The surface that the binder covers is a mixed one, built from loops, a strand and helices. Exposed tryptophan and other nonpolar side chains lie among arginines, a lysine and histidines, so it offers both greasy ground and positive charge. It belongs to a DUF402 domain-containing protein from an Anaerolineales bacterium. The binder is a minibinder of 82 residues. Structures and effects alike are worked out by computer from models of the interface, and nothing here is measured.

The target's sequence: MRPRATAQSWRIKPMPAQTHALLIAGTYSSQEMQQIALGFIPVDQQDRWFLYFADGWLHVHRSWTGTCIFQLQLTPAEDGGFQTETLIVNRDPAEYRMTDDEYNVALVSYLIDHLLLNRFAELPLPGKMSDADAARHRQHVMGSKPGGSIRLNIVNGQ

The starting binder, which is the first current lead: MLLDDLENMSEDEIAELAREAVEELESNGNDEFYFDDGEVITVDDIYDIFDIIDDPDEDSAAYQAQQEEFIKELLQAILEAL

Predicted structure:
Amino acid sequence: MRPRATAQSWRIKPMPAQTHALLIAGTYSSQEMQQIALGFIPVDQQDRWFLYFADGWLHVHRSWTGTCIFQLQLTPAEDGGFQTETLIVNRDPAEYRMTDDEYNVALVSYLIDHLLLNRFAELPLPGKMSDADAARHRQHVMGSKPGGSIRLNIVNGQ
Amino acid sequence: MLLDDLENMSEDEIAELAREAVEELESNGNDEFYFDDGEVITVDDIYDIFDIIDDPDEDSAAYQAQQEEFIKELLQAILEAL
């Protein structure tokens, strides 16, 4: 069983004041929640996320910057499992500029399925992409290939 | 700069190249960068990431090797954006 992540397991930044909150429907069994509660501590060269669960919230951070992207509320359900409630999304344009709610819900669901539950899931794309751009997106988001490439865009100041 | 050149550089050489690249970005007036998924990093984020290379007492050798490969990928992307 992998080590349980805590807020002290990795360098993190706080969720900023600018956020967007969603109510999302979802359930997890008690066995699934046992895995979700362990979170995920980066251990290899391509681990791009740090997740920890505390006080009813799953905190979702980029590993390299510590930026908090999501906070997902998970509460006990009557059947012994857990249900999702509020998803809080970072909306500070100095940290995270993805405002598409459908993309963000798909991404947090992907991270839980792929990283915490060890399930096949397809990584969402932020829009229509060529195969080459999708590969760069996947490398940036998940680090799936050693020696892969990513694309960085500049916000021009003059 | 070619990717092959980065693969053959020592940790100290990579850290120095990274500093030079960031200084050039700053001198051109560039201070924010973003990815297609909307994630934003700043020059300060890049300096913080690269300081991991310069502080070997903070982390184990395995952790440093993990971060070095990650840093080479970021540095290559910065150099291509210049």
């Amino acid at each position: 069983m992998r080590p349980r992540a805590t807020a002290q397991s990795w360098r993190i930044k706080p969720m900023p004041a600018q956020t967007h909150a969603l109510l999302i429907a979802g359930t997890y069994s008690s066995q699934e929640m046992q895995q979700i509660a362990l979170g995920f501590i980066p251990v290899d060269q391509q681990d791009r996320w740090f997740l920890y669960f505390a006080d009813g919230w799953l905190h979702v951070h980029r590993s390299w910057t510590g930026t908090c992207i999501f906070q997902l509320q998970l509460t006990p359900a009557e059947d012994g499992g857990f249900q999702t409630e509020t998803l809080i999304v970072n909306r500070d344009p100095a940290e995270y500029r993805m405002t598409d709610d459908e993309y963000n819900v798909a991404l947090v669901s992907y991270l839980i399925d792929h990283l915490l539950l060890n399930r096949f899931a397809e990584l969402p794309l932020p829009g229509k992409m060529s195969d080459a751009d999708a590969a760069r997106h996947r490398q940036h988001v998940m680090g799936s290939k050693p020696g892969g490439s990513i694309r960085l865009n500049i916000v021009n100041g003059q | 700069m070619l990717l092959d050149d980065l693969e053959n550089m020592s940790e100290d050489e990579i850290a120095e190249l990274a500093r030079e690249a960031v200084e050039e970005l700053e001198s051109n007036g560039n201070d924010e960068f973003y990815f297609d998924d909307g994630e934003v990093i700043t020059v300060d984020d890049i300096y913080d990431i690269f300081d991991i290379i310069d502080d070997p007492d903070e982390d184990s050798a395995a952790y440093q090797a993990q971060q070095e490969e990650f840093i080479k990928e970021l540095l290559q992307a910065i150099l291509e954006a210049l």

What happens when two binder residues change together, tyrosine 34 to glycine in the first strand and aspartate 37 to leucine in the loop after it?

Prediction: this variant is much less likely to bind, by the model, and the current lead stays. In the lead, Tyr34 lies against the target's Asn153, Ile154 and Val155 and shares backbone hydrogen bonds with Asn153, while Asp37 hydrogen-bonds to His140 and touches Val141. With both replacements the model finds no placement it trusts. Glycine has no side chain to cover that nonpolar ground, which may be part of the reason.

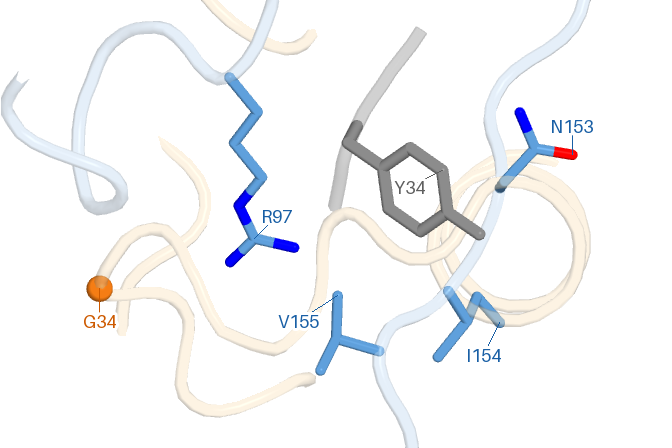
Tyrosine 34 to glycine, with the variant laid onto the earlier design's pose: old side chain gray, new residue orange, and the target's Arg97, Asn153, Ile154 and Val155 blue. The close-ups each come from a single predicted structure, whose polar contacts are dashed; only those that persist from model to model count as bonds in the text.

What if glutamate 39, in the second strand, becomes tryptophan, and aspartate 45, in the second helix, becomes glutamate?

Prediction: much less likely to bind, by the model, so neither replacement is kept. Glu39 forms a salt bridge with the target's Arg62 and hydrogen-bonds to His140; Asp45 forms a salt bridge with Lys13 and touches Thr65. The variant has no dependable modelled position. Tryptophan carries no charge to answer Arg62, a likely cost, though the two changes are not separated.

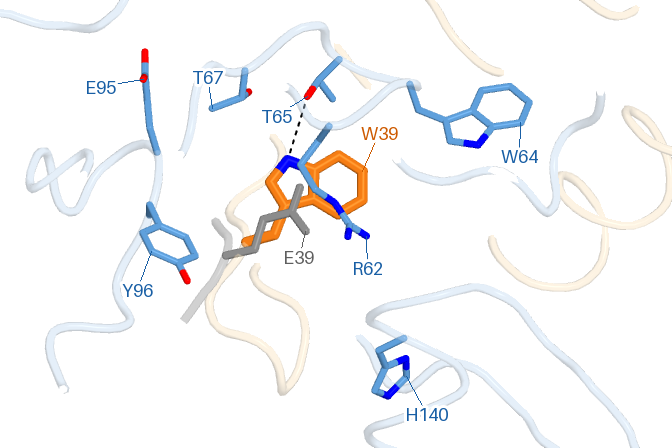
Glutamate 39 to tryptophan, shown with the target's Arg62, Trp64, Thr65, Thr67, Glu95, Tyr96 and His140.

How does the binder fare with phenylalanine 35 to aspartate, in the first strand, and leucine 74 to tryptophan, in the third helix?

Prediction: by the model, binding becomes much less likely, and the current lead is unchanged. Phe35 sits against the target's Trp64, His140 and Leu152, whereas Leu74 only grazes Trp64 and Ile150. The model cannot settle where the variant docks. A plausible reason is that aspartate brings negative charge to a largely nonpolar spot.

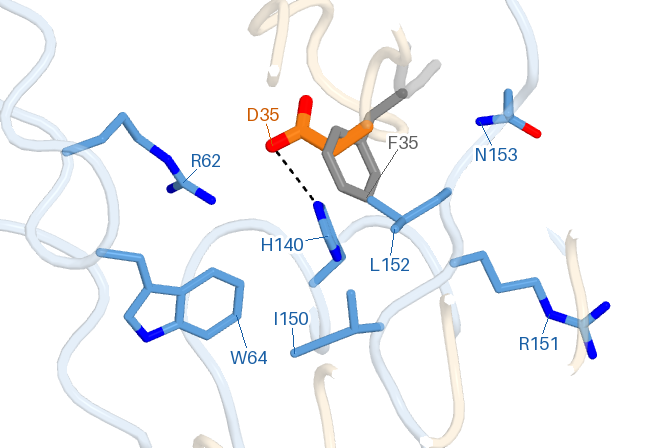
Phenylalanine 35 to aspartate, shown with the target's Arg62, Trp64, His140, Ile150, Arg151, Leu152 and Asn153.

And with two replacements in the first strand, glutamate 32 to aspartate and phenylalanine 35 to tryptophan?

Prediction: the variant is less likely to bind, by the model, and is dropped. Glu32 forms a salt bridge with the target's Arg97 and pairs backbone to backbone with Val155; Phe35 has the same neighbors as before. No reliable pose comes back. Both replacements keep the chemical character and change the size, so fit may be what suffers, but the contacts cannot show which one matters.

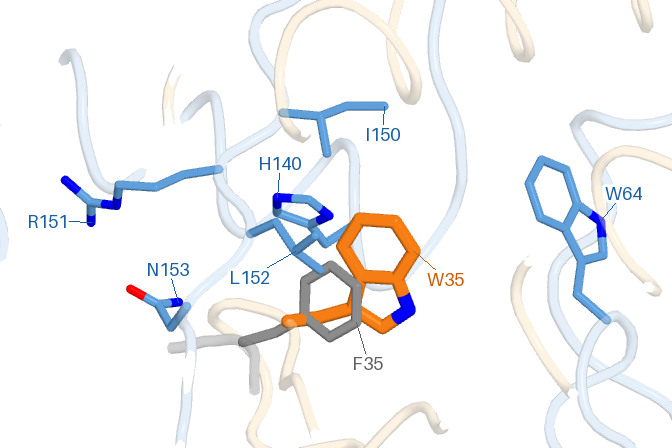
Phenylalanine 35 to tryptophan, shown with the target's Trp64, His140, Ile150, Arg151, Leu152 and Asn153.

What do glutamate 73 to alanine and leucine 74 to glutamate do, side by side in the third helix?

Prediction: they leave the binder less likely to bind, by the model, and the current lead carries on. Glu73 forms a salt bridge with the target's Arg48, hydrogen-bonds to Gln139 and rests on Gly148 and Ile150. Leu74 has only fleeting contact with Trp64 and Ile150. The variant's placement is too uncertain to read. Alanine cannot supply the charge that faces Arg48, which probably hurts.

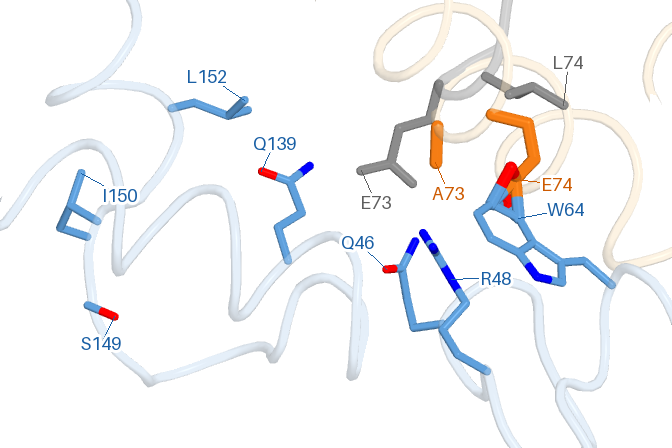
Glutamate 73 to alanine and leucine 74 to glutamate, shown with the target's Gln46, Arg48, Trp64, Gln139, Ser149, Ile150 and Leu152.

What follows from glycine 38 to aspartate and glutamate 39 to threonine, neighbors at the start of the second strand?

Prediction: a binder much less likely to bind, by the model; the lead keeps its glycine and glutamate. Gly38 pairs backbone to backbone with the target's Arg97, and Glu39 holds Arg62 and His140. Neither arrangement can be traced with confidence in the variant. Threonine is uncharged, so the salt bridge with Arg62 should be lost, which may explain some of the drop.

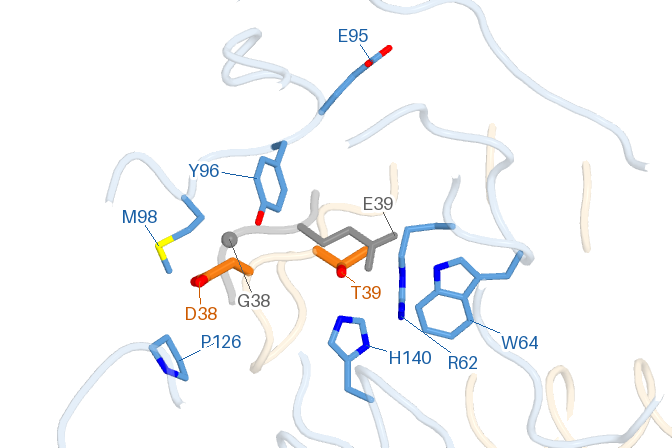
Glycine 38 to aspartate and glutamate 39 to threonine, with the variant laid onto the earlier design's pose and the target's Arg62, Trp64, Glu95, Tyr96, Met98, Pro126 and His140 drawn.

What about aspartate 37 to glutamate, in the loop between the strands, with isoleucine 49 to glutamate, in the second helix?

Prediction: much less likely to bind, by the model, and not carried forward. Asp37 hydrogen-bonds to the target's His140 and touches Val141; Ile49 lies against Trp64. The variant gives no clear view of what replaces these contacts. Putting a charge where a nonpolar side chain met tryptophan is one likely fault.

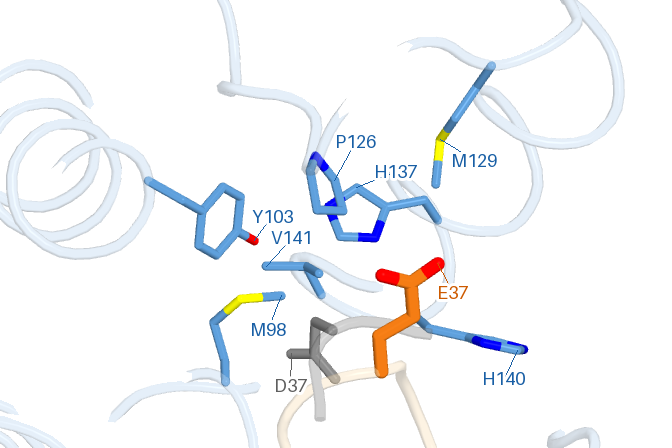
Aspartate 37 to glutamate, shown with the target's Met98, Tyr103, Pro126, Met129, His137, His140 and Val141.

What if alanine 62 becomes leucine and phenylalanine 70 becomes methionine, both in the third helix?

Prediction: the variant is more likely to bind, by the model, and both replacements join the current lead. Phe70 covers the target's Arg48 and Trp64; Met70 keeps only Trp64. Residue 62 has no lasting contact either way. Leu74 now rests on Trp64, while Phe35 lets go of it. Methionine is still nonpolar, which suits tryptophan, but the contacts do not fully account for the gain.

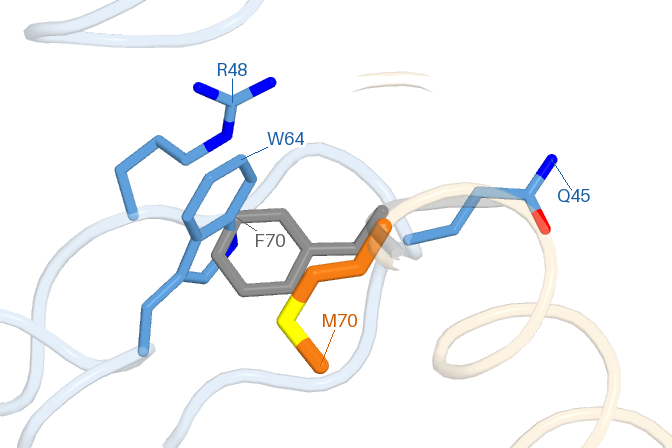
Phenylalanine 70 to methionine, shown with the target's Gln45, Arg48 and Trp64.

Starting from that lead, what happens with phenylalanine 35 to valine in the first strand and valine 40 to arginine in the second?

Prediction: binding is less likely, by the model, and the lead is retained. Phe35 had touched the target's His140 and Leu152; Val35 meets Trp64 and Ile150 instead. Val40 had lain against Ala94, Glu95 and Arg97, and Arg40 keeps just a backbone hydrogen bond to Ala94. The binder shifts: Asp36 gains a salt bridge with Arg48, but Glu32 loses the one with Arg97. Arginine may simply be too big and polar for valine's place.

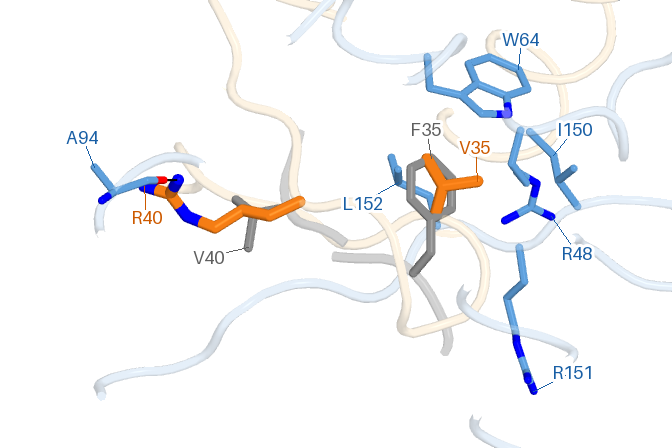
Phenylalanine 35 to valine and valine 40 to arginine, with the old binder laid onto the new pose and the target's Arg48, Trp64, Ala94, Ile150, Arg151 and Leu152 drawn.

Does the model favor phenylalanine 35 to histidine, in the first strand, together with aspartate 45 to lysine, in the second helix?

Prediction: no, this variant is much less likely to bind, by the model, and the lead stands. Phe35 touches the target's His140 and Leu152, and Asp45 forms a salt bridge with Lys13. The new contacts cannot be read, as the pose is unreliable. Lysine would set positive charge near positive charge, a probable penalty.

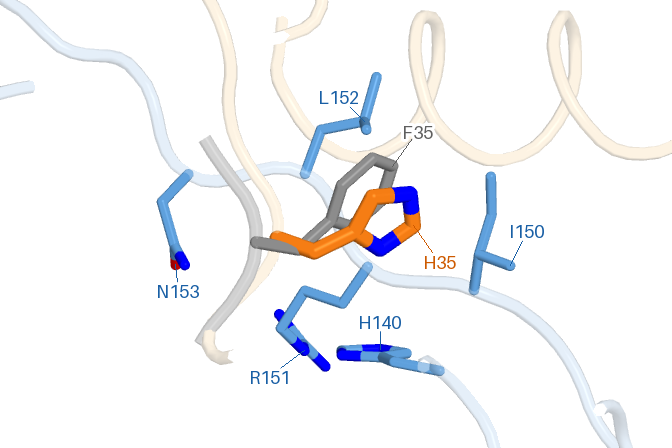
Phenylalanine 35 to histidine, shown with the target's His140, Ile150, Arg151, Leu152 and Asn153.

What do aspartate 36 to leucine, in the loop after the first strand, and glutamine 66 to methionine, in the third helix, bring?

Prediction: a binder more likely to bind, by the model, so both enter the current lead. Asp36 gives up a salt bridge with the target's Arg151 and a hydrogen bond to Asn153; Leu36 instead lies against Met129, Asp133, His137 and Arg151. Gln66 had touched Asp44 and Gln45, while Met66 reaches Trp10, Gln45, Ser63 and Trp64. Phe35 and Glu39 also gain Trp64, though Asp37 loses His140. Added nonpolar cover probably helps, with the credit shared.

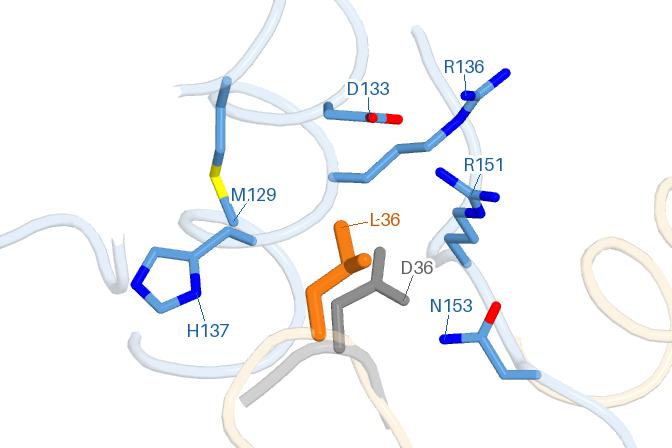
Aspartate 36 to leucine, shown with the target's Met129, Asp133, Arg136, His137, Arg151 and Asn153.

How does this lead respond to phenylalanine 33 to histidine, in the first strand, and glutamate 39 to aspartate, in the second?

Prediction: it becomes much less likely to bind, by the model, and the variant is set aside. Phe33 rests on the target's Leu152 and Ile154. Glu39 forms its salt bridge with Arg62 and hydrogen-bonds to Trp64 and His140. The modelled pose is too doubtful to show what survives. Histidine is more polar than phenylalanine, a poorer match for leucine and isoleucine.

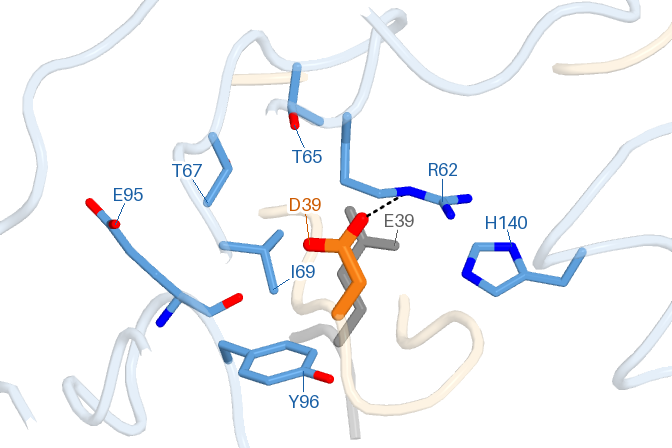
Glutamate 39 to aspartate, shown with the target's Arg62, Thr65, Thr67, Ile69, Glu95, Tyr96 and His140.

What if tyrosine 34 becomes glycine again, this time with glutamate 39 to methionine in the second strand?

Prediction: less likely to bind, by the model; the lead does not change. Tyr34's contacts with the target's Asn153 and Val155 vanish, and Gly34 holds nothing steadily. Met39 still touches Arg62, and adds Ile69 and Tyr96, but the salt bridge and the hydrogen bonds to Trp64 and His140 are gone. Trading a charged partner of arginine for a neutral one likely costs more than the new contacts return.

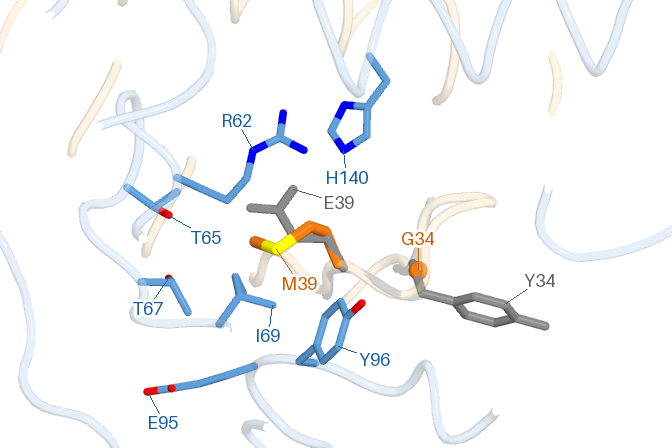
Glutamate 39 to methionine and tyrosine 34 to glycine, shown with the target's Arg62, Thr65, Thr67, Ile69, Glu95, Tyr96 and His140.

What happens with tyrosine 34 to aspartate, in the first strand, and methionine 66 back to glutamine, in the third helix?

Prediction: by the model the variant is less likely to bind, and Met66 stays in the lead. Asp34 gains a salt bridge with the target's Arg97 but loses Asn153 and Val155. Gln66 has only faint contact with Asp44 and Gln45, where Met66 covered Trp10 and Trp64. Lost nonpolar cover may outweigh the new salt bridge, although the two changes come as a pair.

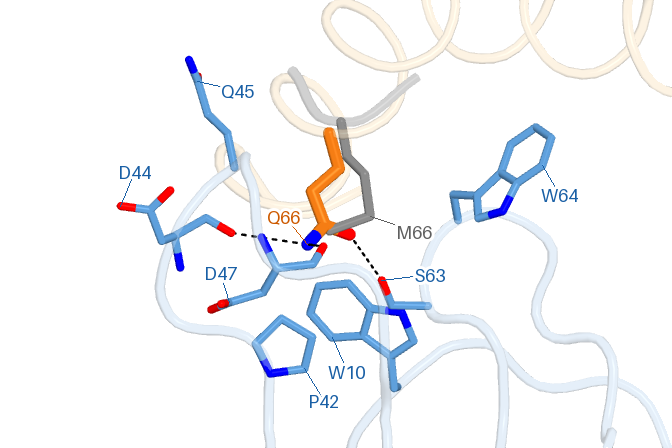
Methionine 66 to glutamine, shown with the target's Trp10, Pro42, Asp44, Gln45, Asp47, Ser63 and Trp64.

And tyrosine 34 to valine, in the first strand, with leucine 79 to arginine, in the third helix?

Prediction: this pair makes the binder more likely to bind, by the model, and both replacements are carried forward. Val34 rests on the target's Arg97 and gives up Tyr34's contacts with Asn153 and Val155. Residue 79 has no lasting contact before or after. Elsewhere, Ile52 reaches Arg11, Gln67 hydrogen-bonds to Trp64 and Met70 regains Arg48, while Glu32 loses its backbone pairing with Val155. These mixed changes do not plainly explain the improvement.

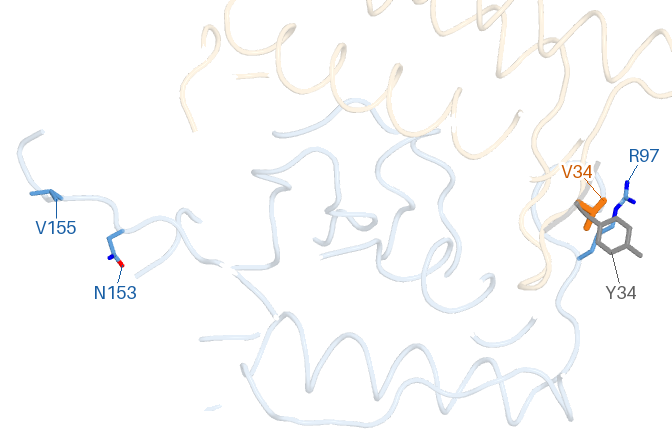
Tyrosine 34 to valine, shown with the target's Arg97, Asn153 and Val155.

What about glutamate 39 to aspartate, in the second strand, combined with glutamate 73 to tyrosine, in the third helix?

Prediction: much less likely to bind, by the model, so both glutamates remain. Asp39 keeps the salt bridge with the target's Arg62 and the hydrogen bond to His140, but loses the one to Thr65. Tyr73 touches Gln139 and His140 and hydrogen-bonds to the backbone of Arg136, yet the salt bridge between Glu73 and Arg48 is gone. That missing charge pair is a likely part of the loss.

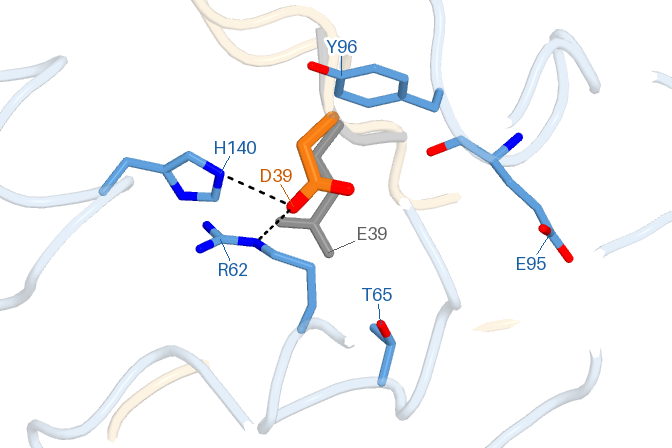
Glutamate 39 to aspartate, shown with the target's Arg62, Thr65, Glu95, Tyr96 and His140.

Which design stands at the end? It is the lead that carries valine 34, leucine 36, leucine 62, methionine 66, methionine 70 and arginine 79, and it is much more likely to bind than the starting binder, by the model.

The final binder: MLLDDLENMSEDEIAELAREAVEELESNGNDEFVFLDGEVITVDDIYDIFDIIDDPDEDSALYQAMQEEMIKELLQAIREAL

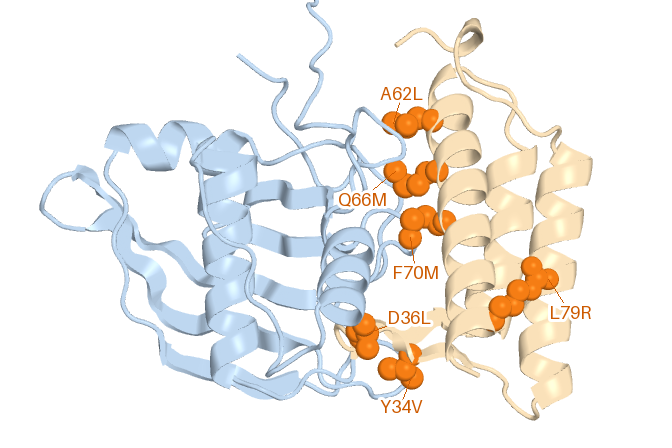
The whole final complex, with the target pale blue, the binder pale orange, and the side chains that differ from the start as orange spheres.

What does this target want from a binder? The predictions favor negative charge opposite its basic residues: Glu39 for Arg62, Glu73 for Arg48, Asp45 for Lys13 and Glu32 for Arg97. Charge alone does not seem to be enough, since aspartate at 39 fares badly in both of its variants, even when the salt bridge survives.

They also favor nonpolar side chains around Trp10 and Trp64, where Leu62, Met66, Met70, Ile49 and Leu74 gather in the final model, and Leu36 beside Met129. Position 35 looks best left as phenylalanine: aspartate, tryptophan, valine and histidine all appear in weaker predictions. At 34, valine does better than tyrosine, while glycine and aspartate do worse. Gly38 and Val40 are also best kept, on the evidence of one variant each.

What to avoid, then, is a charge set against the tryptophans, a neutral side chain in place of Glu39 or Glu73, and a positive charge near Lys13. Every variant changes two residues at once, so each of these lessons is a leaning of the model and not a proven rule for a single position.